Mutating an antibody Fv against the carbon storage regulator

The target was the carbon storage regulator from the Stutzerimonas stutzeri group: MGKLLINRNRGQRVRLGVAEGHDPAELIRQLMTEGIWIEGEWVEARGQFRLVIEAPDGVQVLREELLANVR

The starting antibody Fv was: VH: QVQLVQSGAEVKKPGASVKVSCKASGYTFILYSINWVRQATGQGLEWMGGMDTYDGDTGYAQKFQGRVTMTTNTAISTAYMELSSLRSEDTAVYYCVRDYGDWEGNAYNGALAPWGQGTLVTVSS VL: QSVLTQPPSASGTPGQRVTISCSGSSSNIGRMDVSWYQQLPGTAPKLLIYSDNKRPSGVPDRFSGSKSGTSASLAIGGLQSEDEADYYCAALDSSLDYALVFGGGTRLTVL

Predicted complex (target, then binder):
């Protein structure tokens, strides 16, 4: 499990997907035991929403605008 | 191989500015933020700030706010750090360093790799 | 004054296990992932541990990280003379707008 910081402007999204090279059965087990946790904070000075996302290693956490560049 | 190669050593007088470059290779530049960390001789590591290479968003350590500017030229996969109003206390090795991660995306957890070779900036009168 | 507190020095003999502590607060280590760096004399730092206890490819498993509450620890088993280096912990700090903060460093001497 890792804690990842992602900043989002209004209307911007984060995609949670399955990372390549991970066993789907093991990922499901981790989701059943650990889950995914998302903590959010509005940062007034920056006009941004700050997310801290904690997820198993097999969960890809990606800002949506970068999707075309990951594959 | 993923590699960050920095510009050469600089000697500056107090009050001047310095701009250090950091050329990245071996990976897709816009997928990973670039950070700058400095180290005075015989001292510890000090984070100066980081820059999202996709949208140009920056976060500067409070100590450097107002004196540091981080920019990129994505066409040549190069990051820059400019520090103004230099003082003798700014004498240090300046490192560029990428956010560490696999291909899972440009998410930020504070881990840093790989590091550039460092650029010595000496500020003396 | 570093935000994260490390002992300034540590020592061991070849083959021993040594630990290096890193003390922080609820806004950094207690909340965010810890990373560790090794800096050999005259070189750039190298990532040794990320996400509290994970090793990048190429880092031997005799290096291990752990965290409890607001403190983290780096353990080096089977100590070797080439482990003589400076070691730094780091974490993001939510009270500092998620700036990255480092420990003051620990100089490890292999006797």
């Amino acid at each position: 499990m890792g804690k990842l910081l992602i900043n989002r402007n209004r209307g911007q999204r984060v995609r949670l997907g399955v990372a390549e090279g991970h066993d789907p059965a093991e990922l499901i087990r981790q989701l059943m035991t650990e889950g995914i946790w998302i903590e959010g904070e509005w940062v007034e000075a920056r006009g941004q929403f700050r997310l801290v996302i904690e997820a198993p290693d097999g969960v890809q956490v990606l800002r949506e605008e970068l999707l075309a560049n990951v594959r | 191989q993923v590699q960050l190669v920095q510009s050469g050593a600089e000697v500056k007088k107090p009050g001047a500015s310095v701009k250090v470059s950091c050329k990245a290779s071996g990976y897709t530049f816009i997928l990973y933020s670039i950070n700058w960390v400095r180290q005075a001789t015989g001292q510890g590591l000090e984070w100066m700030g980081g820059m999202d290479t996709y949208d140009g968003d920056t976060g500067y350590a409070q100590k450097f706010q107002g004196r540091v500017t981080m920019t990129t030229n994505t066409a040549i996969s190069t990051a820059y750090m400019e520090l103004s109003s230099l003082r003798s206390e700014d004498t240090a090795v300046y490192y560029c360093v990428r956010d560490y991660g696999d291909w899972e995306g440009n998410a930020y957890n504070g881990a840093l790799a790989p590091w550039g070779q460092g650029t010595l900036v000496t500020v003396s009168s | 004054q570093s935000v994260l507190t490390q002992p300034p020095s540590a020592s061991g003999t070849p083959g021993q296990r040594v630990t290096i502590s890193c003390s922080g607060s609820s806004s950094n280590i207690g909340r965010m992932d810890v990373s560790w760096y090794q800096q050999l004399p005259g070189t750039a730092p190298k990532l040794l541990i990320y996400s509290d206890n994970k090793r990048p490819s190429g880092v031997p498993d005799r290096f291990s990280g752990s965290k409890s509450g607001t403190s983290a620890s780096l353990a080096i088993g089977g100590l070797q003379s080439e482990d003589e280096a400076d070691y730094y912990c780091a974490a993001l700090d939510s009270s500092l707008d998620y700036a990255l903060v480092f420990g003051g460093g620990t100089r490890l001497t292999v006797l």

The structures and the effect of every mutation were inferred from computational predictions, and nothing was measured.

The first candidate changed L to V at position H:31, D to G at H:52 and Y to R at H:54 (H: and L: mark the heavy and light chains, each numbered sequentially; target residues have no prefix). H:L31 had rested against L66, N69 and V70, H:D52 had formed a salt bridge with R63, and H:Y54 had lain on E65 and L66. It ranked worse than the parent sequence, the best design so far. Arginine still reached E65, but valine only brushed the target and glycine lost the bridge, suggesting a looser hold around this helix.

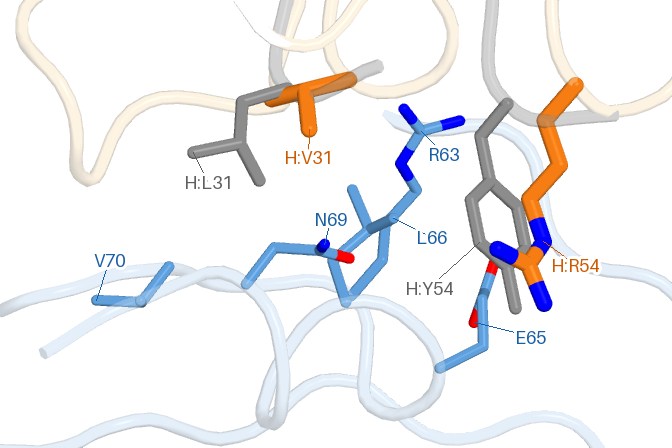
L to V at H:31 and Y to R at H:54, old side chains gray and new orange, with target R63, E65, L66, N69 and V70 in blue. Dashes in these pictures mark polar contacts in a single prediction; the text counts only contacts that most of the models share.

Next came I to V at position H:30, where isoleucine had only grazed L66 and N69. The ranking hardly moved. Valine grazed the same pair, so the missing methyl group probably had little to do.

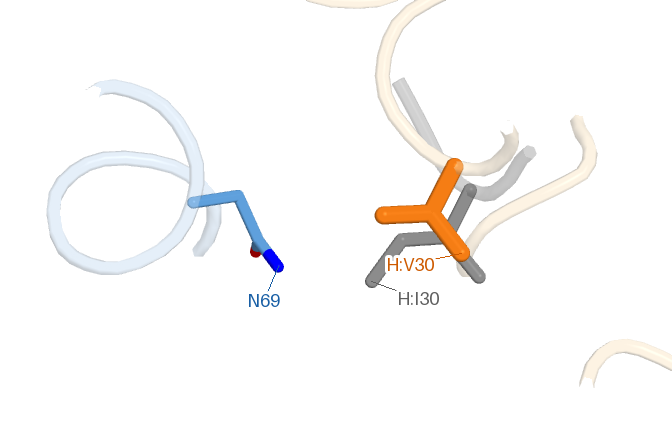
I to V at H:30, beside target N69.

The third candidate changed W to R at position H:103, which had lightly touched Q60. It came out about level. Arginine found no steady partner, while neighboring residues gained hydrogen bonds and other contacts disappeared, including the salt bridge from H:D55 to R63. These shifts may have cancelled out.

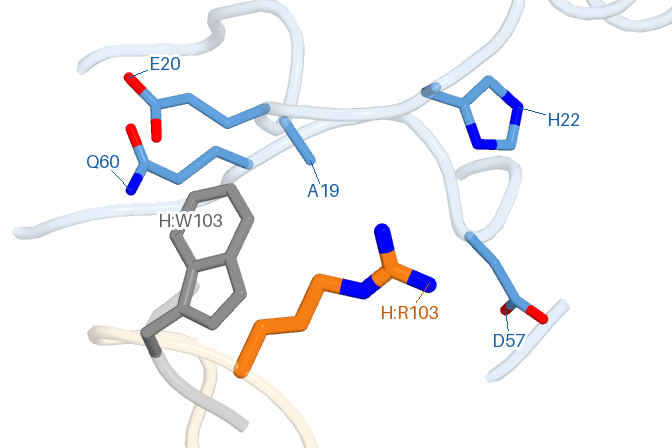
W to R at H:103, with target A19, E20, H22 and Q60.

In the light chain, Y to D at position L:98 replaced a ring lying against L5, R50 and V52. Predicted affinity was essentially unchanged. Aspartate kept L5 and formed a salt bridge with R50, but L:D97 lost its own bridge there, so one acid apparently just took over from another.

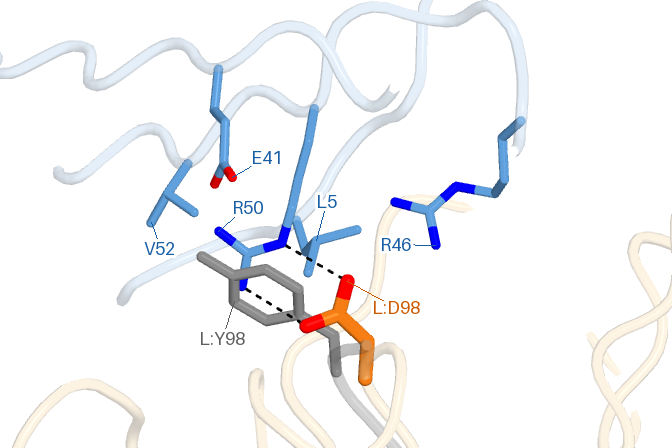
Y to D at L:98, with target L5, R50 and V52.

The fifth candidate changed N to G at position H:106, where asparagine had skimmed R63 and L66. It ranked higher and became the parent sequence. Glycine made only light contacts, but its neighbor H:G105 gained a backbone-to-backbone hydrogen bond with R63. Glycine allows backbone angles that other residues resist, which may have let the loop settle against the target's strand.

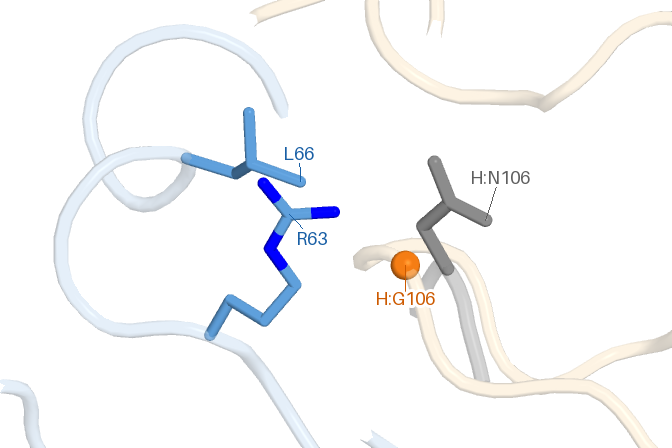
N to G at H:106, near target R63 and L66.

Then came D to L at position H:57, E to D at H:104 and Y to G at L:98. In the new parent sequence, H:D57 hydrogen-bonded to Q48, H:E104 brushed V61, L62 and V70, and L:Y98 covered L5, R50 and V52. This candidate came out far behind in the prediction. The antibody could not be placed reliably, so no contacts explained the result, though removing a polar partner and a large ring together may have been too much.

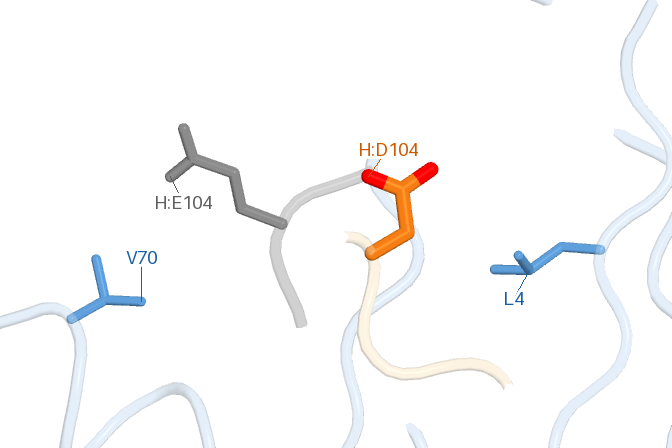
E to D at H:104, with target L4 and V70.

The seventh candidate changed Y to F at position H:54, Y to F at H:108 and Y to N at L:98. These tyrosines had touched, respectively, E65 and L66, L5, and the patch of L5, R50 and V52. Predicted affinity decreased sharply. H:F54 kept its contacts, but H:F108 retained only its backbone bond to L5, and L:N98 no longer reached V52. Contacts with N69, R63 and Q48 also fell away, so the cost may have been cumulative.

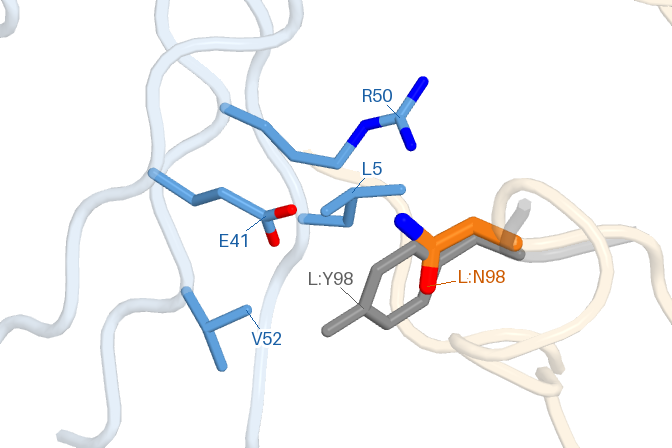
Y to N at L:98, with target L5, E41, R50 and V52.

Another candidate combined D to Q at position H:57, N to L at H:109 and D to W at L:33. H:D57 had bonded to Q48, H:N109 had grazed K3 and L4, and L:D33 had sat against K3, hydrogen-bonding to its backbone. It ranked far lower, with no dependable binding arrangement. A bulky tryptophan replacing a small hydrogen-bond acceptor was a plausible cause, though not an isolated one.

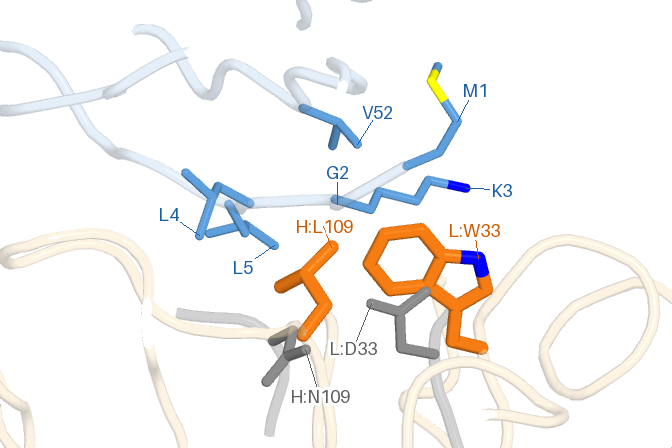
D to W at L:33 and N to L at H:109, around target G2, K3 and L4.

The ninth candidate changed D to A at position H:52, G to L at H:105 and R to E at L:31. H:D52 had held R63 by a salt bridge and H:G105 had held it through the backbone, while L:R31 had paired with E39 and made a backbone bond to K3. The prediction put it far behind. Alanine lost R63, leucine moved against Q60, and glutamate kept only the K3 bond. Losing charge pairs on both chains probably hurt, as may placing H:D55 near the like charge of E65.

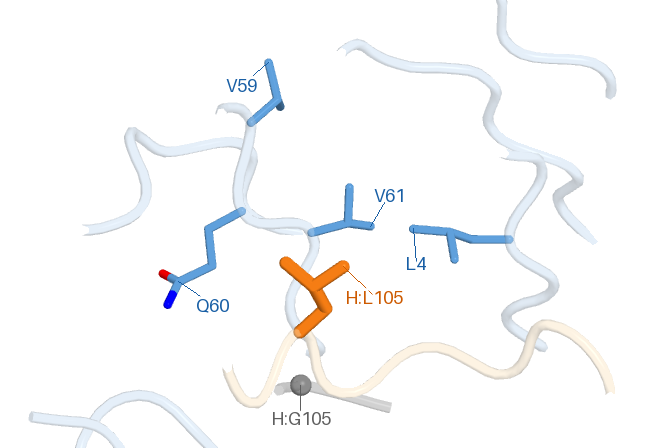
G to L at H:105, with the old binder laid onto the new pose, near target L4, V59, Q60 and V61.

L to A at position H:31 shortened a side chain that had leaned on L66 and N69. The candidate ranked about the same. Alanine barely reached L66, but H:T28 now met N69, perhaps making up the difference.

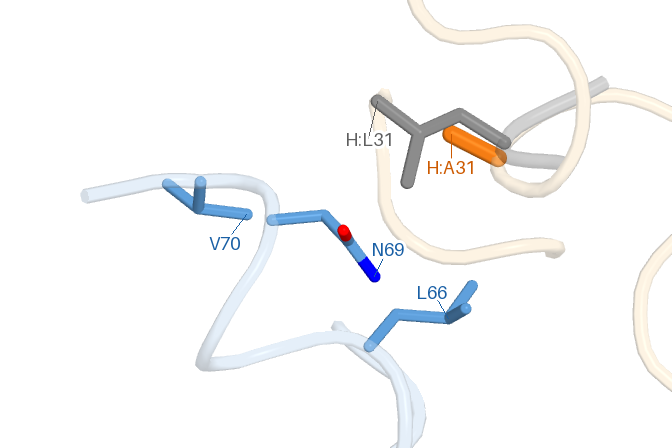
L to A at H:31, facing target L66, N69 and V70.

The eleventh candidate changed D to L at position H:57, Y to M at H:108 and R to I at L:31. The old residues had engaged Q48, L5, and both K3 and E39, respectively. Predicted affinity decreased. Methionine preserved the L5 contacts and isoleucine the backbone bond to K3, but the polar links to Q48 and E39 vanished, along with some to R63. Hydrocarbon side chains probably suited those polar partners poorly.

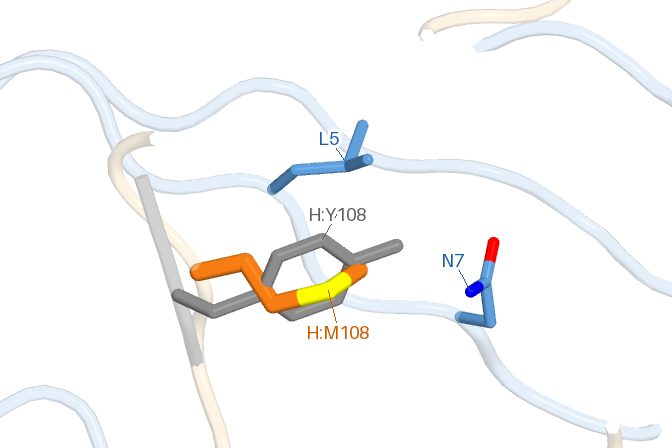
Y to M at H:108, beside target L5 and N7.

D to V at position L:33 then altered only the aspartate that nestled against K3 and bonded to its backbone. It ranked far worse, and the model found no convincing placement for the antibody. Valine's side chain cannot accept a hydrogen bond, and neither can tryptophan's, so both results pointed to this aspartate as an anchor.

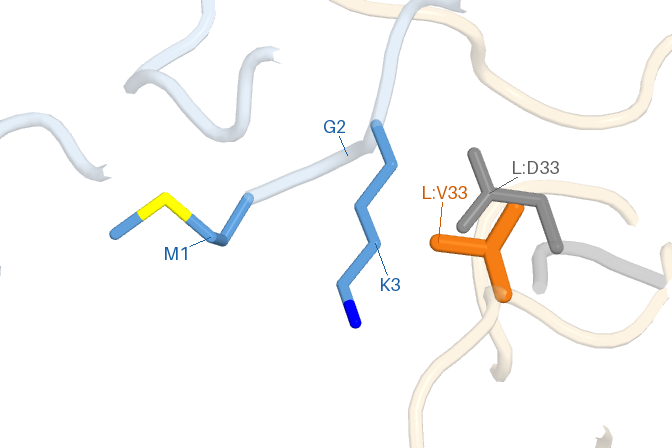
D to V at L:33, with target M1, G2 and K3.

The thirteenth candidate changed W to N at position H:103, G to A at H:105 and R to Y at L:31. H:W103 had rested on L4, H:G105 had bonded to the R63 backbone, and L:R31 had engaged K3 and E39. It came out ahead in the prediction, and all three mutations entered the parent sequence. Asparagine met A19, and H:E104 took over L4. Alanine made only glancing contacts, while the H:G106 backbone picked up R63. Tyrosine kept the K3 bond and both lay against E39 and hydrogen-bonded to it, apparently making that salt bridge dispensable. No one mutation could be given the credit.

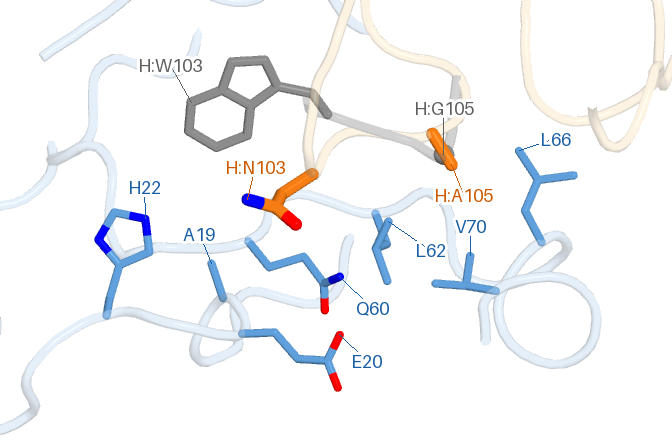
G to A at H:105 and W to N at H:103, with target A19, Q60, L62, L66 and V70.

Next were G to N at position H:106, A to G at H:107 and N to S at H:109. H:G106 had bonded to R63, H:A107 had fitted against L4 and I6, and H:N109 had skimmed K3 and L4. Predicted affinity held about steady. Asparagine kept the backbone bond, and the other two touched only lightly. Glycine at H:106 was thus unnecessary here, perhaps because the new glycine next door supplied the flexibility.

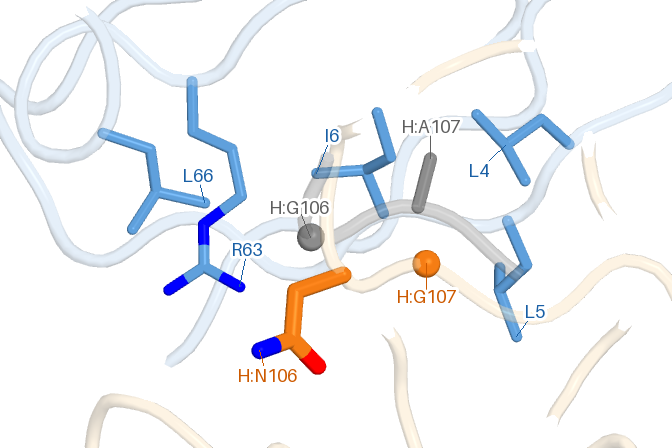
A to G at H:107 and G to N at H:106, with target L4, I6, R63 and L66.

The fifteenth candidate changed L to I at position H:31, which had contacted L66, N69 and V70. It came out neither ahead nor behind. Isoleucine gave up L66, while H:N103 and H:A105 gained backbone bonds with V61, possibly an even trade.

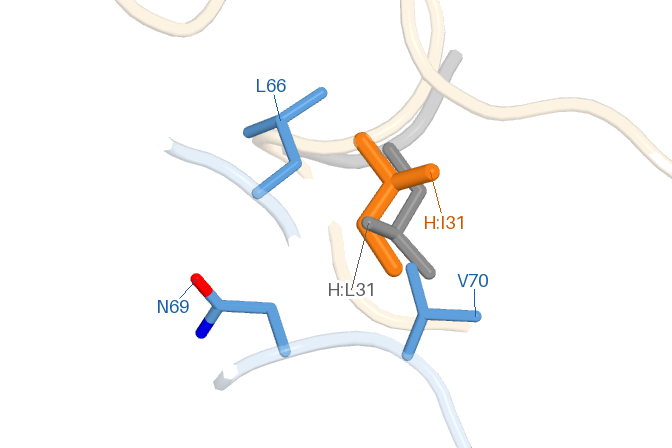
L to I at H:31, facing target L66, N69 and V70.

N to P at position H:109 replaced a residue only loosely touching K3 and L4. Predicted affinity decreased greatly. Proline actually sat more closely on both, but H:E104 lost L4, and H:D55 and H:G106 lost their bonds to R63. Since serine had been tolerated alongside other mutations, proline's rigid backbone probably distorted the loop.

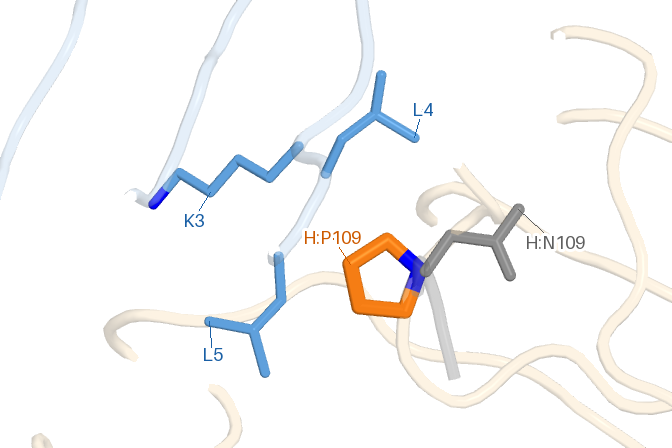
N to P at H:109, beside target K3, L4 and L5.

The seventeenth candidate changed L to M at position H:31, D to V at H:55 and D to G at L:97. The leucine had covered L66, N69 and V70, while H:D55 had formed a salt bridge with R63, and L:D97 with R46 and R50. It ranked lower. Methionine retained L66 and N69, but those bridges disappeared, as did one from H:D57 to R46. Depriving the target's arginines of acidic partners was the likeliest cost.

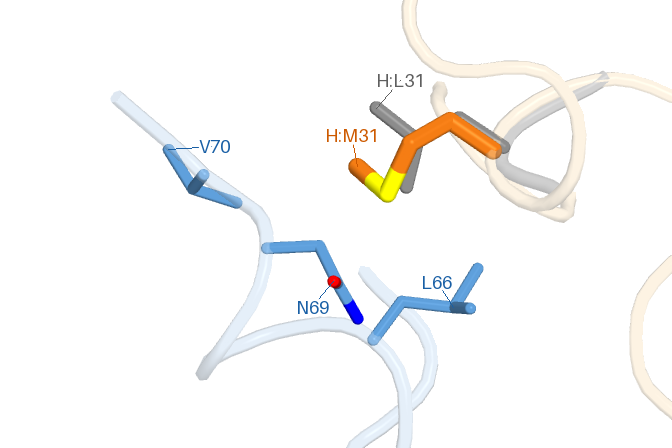
L to M at H:31, facing target L66, N69 and V70.

Then came T to I at position H:58, A to F at H:105 and Y to H at L:31. The H:T58 backbone had bonded to R46, H:A105 had brushed V61, L62, R63, L66 and V70, and L:Y31 had held K3 and E39. The ranking stayed much the same. Isoleucine and histidine preserved the hydrogen bonds, and phenylalanine lay on L62 and V70 with backbone bonds to V61 and R63. Those gains may have been offset by looser packing at E39 and by H:D55 approaching E65.

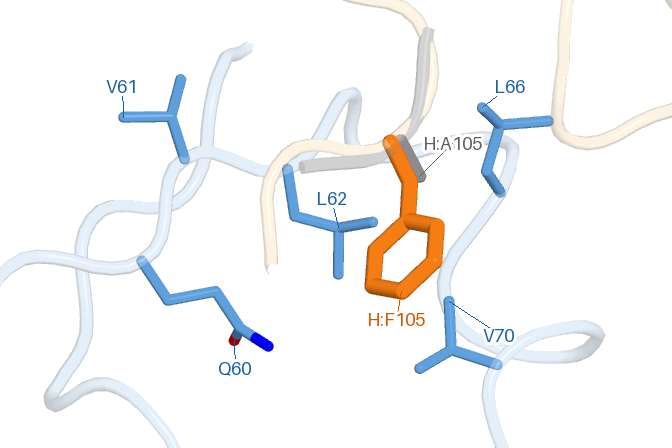
A to F at H:105, with target V61, L62, L66 and V70.

The best design overall was the thirteenth candidate, carrying W to N at H:103, G to A at H:105, N to G at H:106 and R to Y at L:31. It ranked far better than the start, with a moderately confident predicted interface.

Its sequence was: VH: QVQLVQSGAEVKKPGASVKVSCKASGYTFILYSINWVRQATGQGLEWMGGMDTYDGDTGYAQKFQGRVTMTTNTAISTAYMELSSLRSEDTAVYYCVRDYGDNEAGAYNGALAPWGQGTLVTVSS VL: QSVLTQPPSASGTPGQRVTISCSGSSSNIGYMDVSWYQQLPGTAPKLLIYSDNKRPSGVPDRFSGSKSGTSASLAIGGLQSEDEADYYCAALDSSLDYALVFGGGTRLTVL

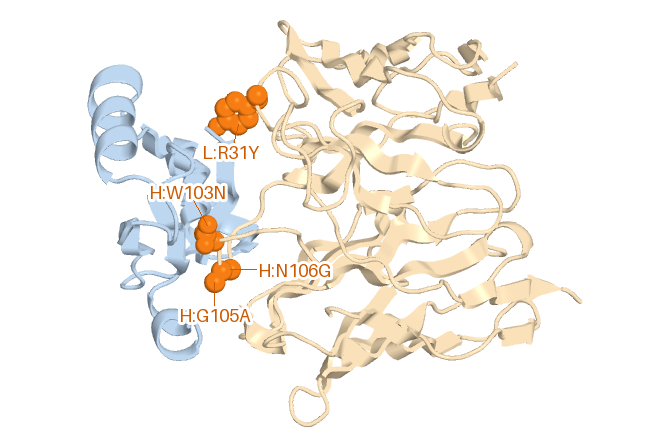
The final complex, target pale blue and binder pale orange, with side chains that differ from the start as orange spheres.

Taken together, the predictions favored a binder that held the target's exposed backbone and met its arginines with acids. The clearest side-chain preference was aspartate at L:33, against K3. Aspartates at H:52 and H:55 faced R63, and those at H:57 and L:97 served R46, Q48 and R50. Candidates lacking any of these four fell behind, though always with other mutations present. Nonpolar surfaces at H:A107, H:Y108 and L:Y98 covered L4, L5, I6 and V52, while H:Y54 and the fairly tolerant H:31 covered the helix around L66. At L:31, a side chain able to hydrogen-bond with E39 appeared suitable.

The predictions also favored flexibility around H:106, where the loop's backbone met R63. They argued against proline at H:109, hydrophobic replacements at L:33, and removing several polar contacts at once.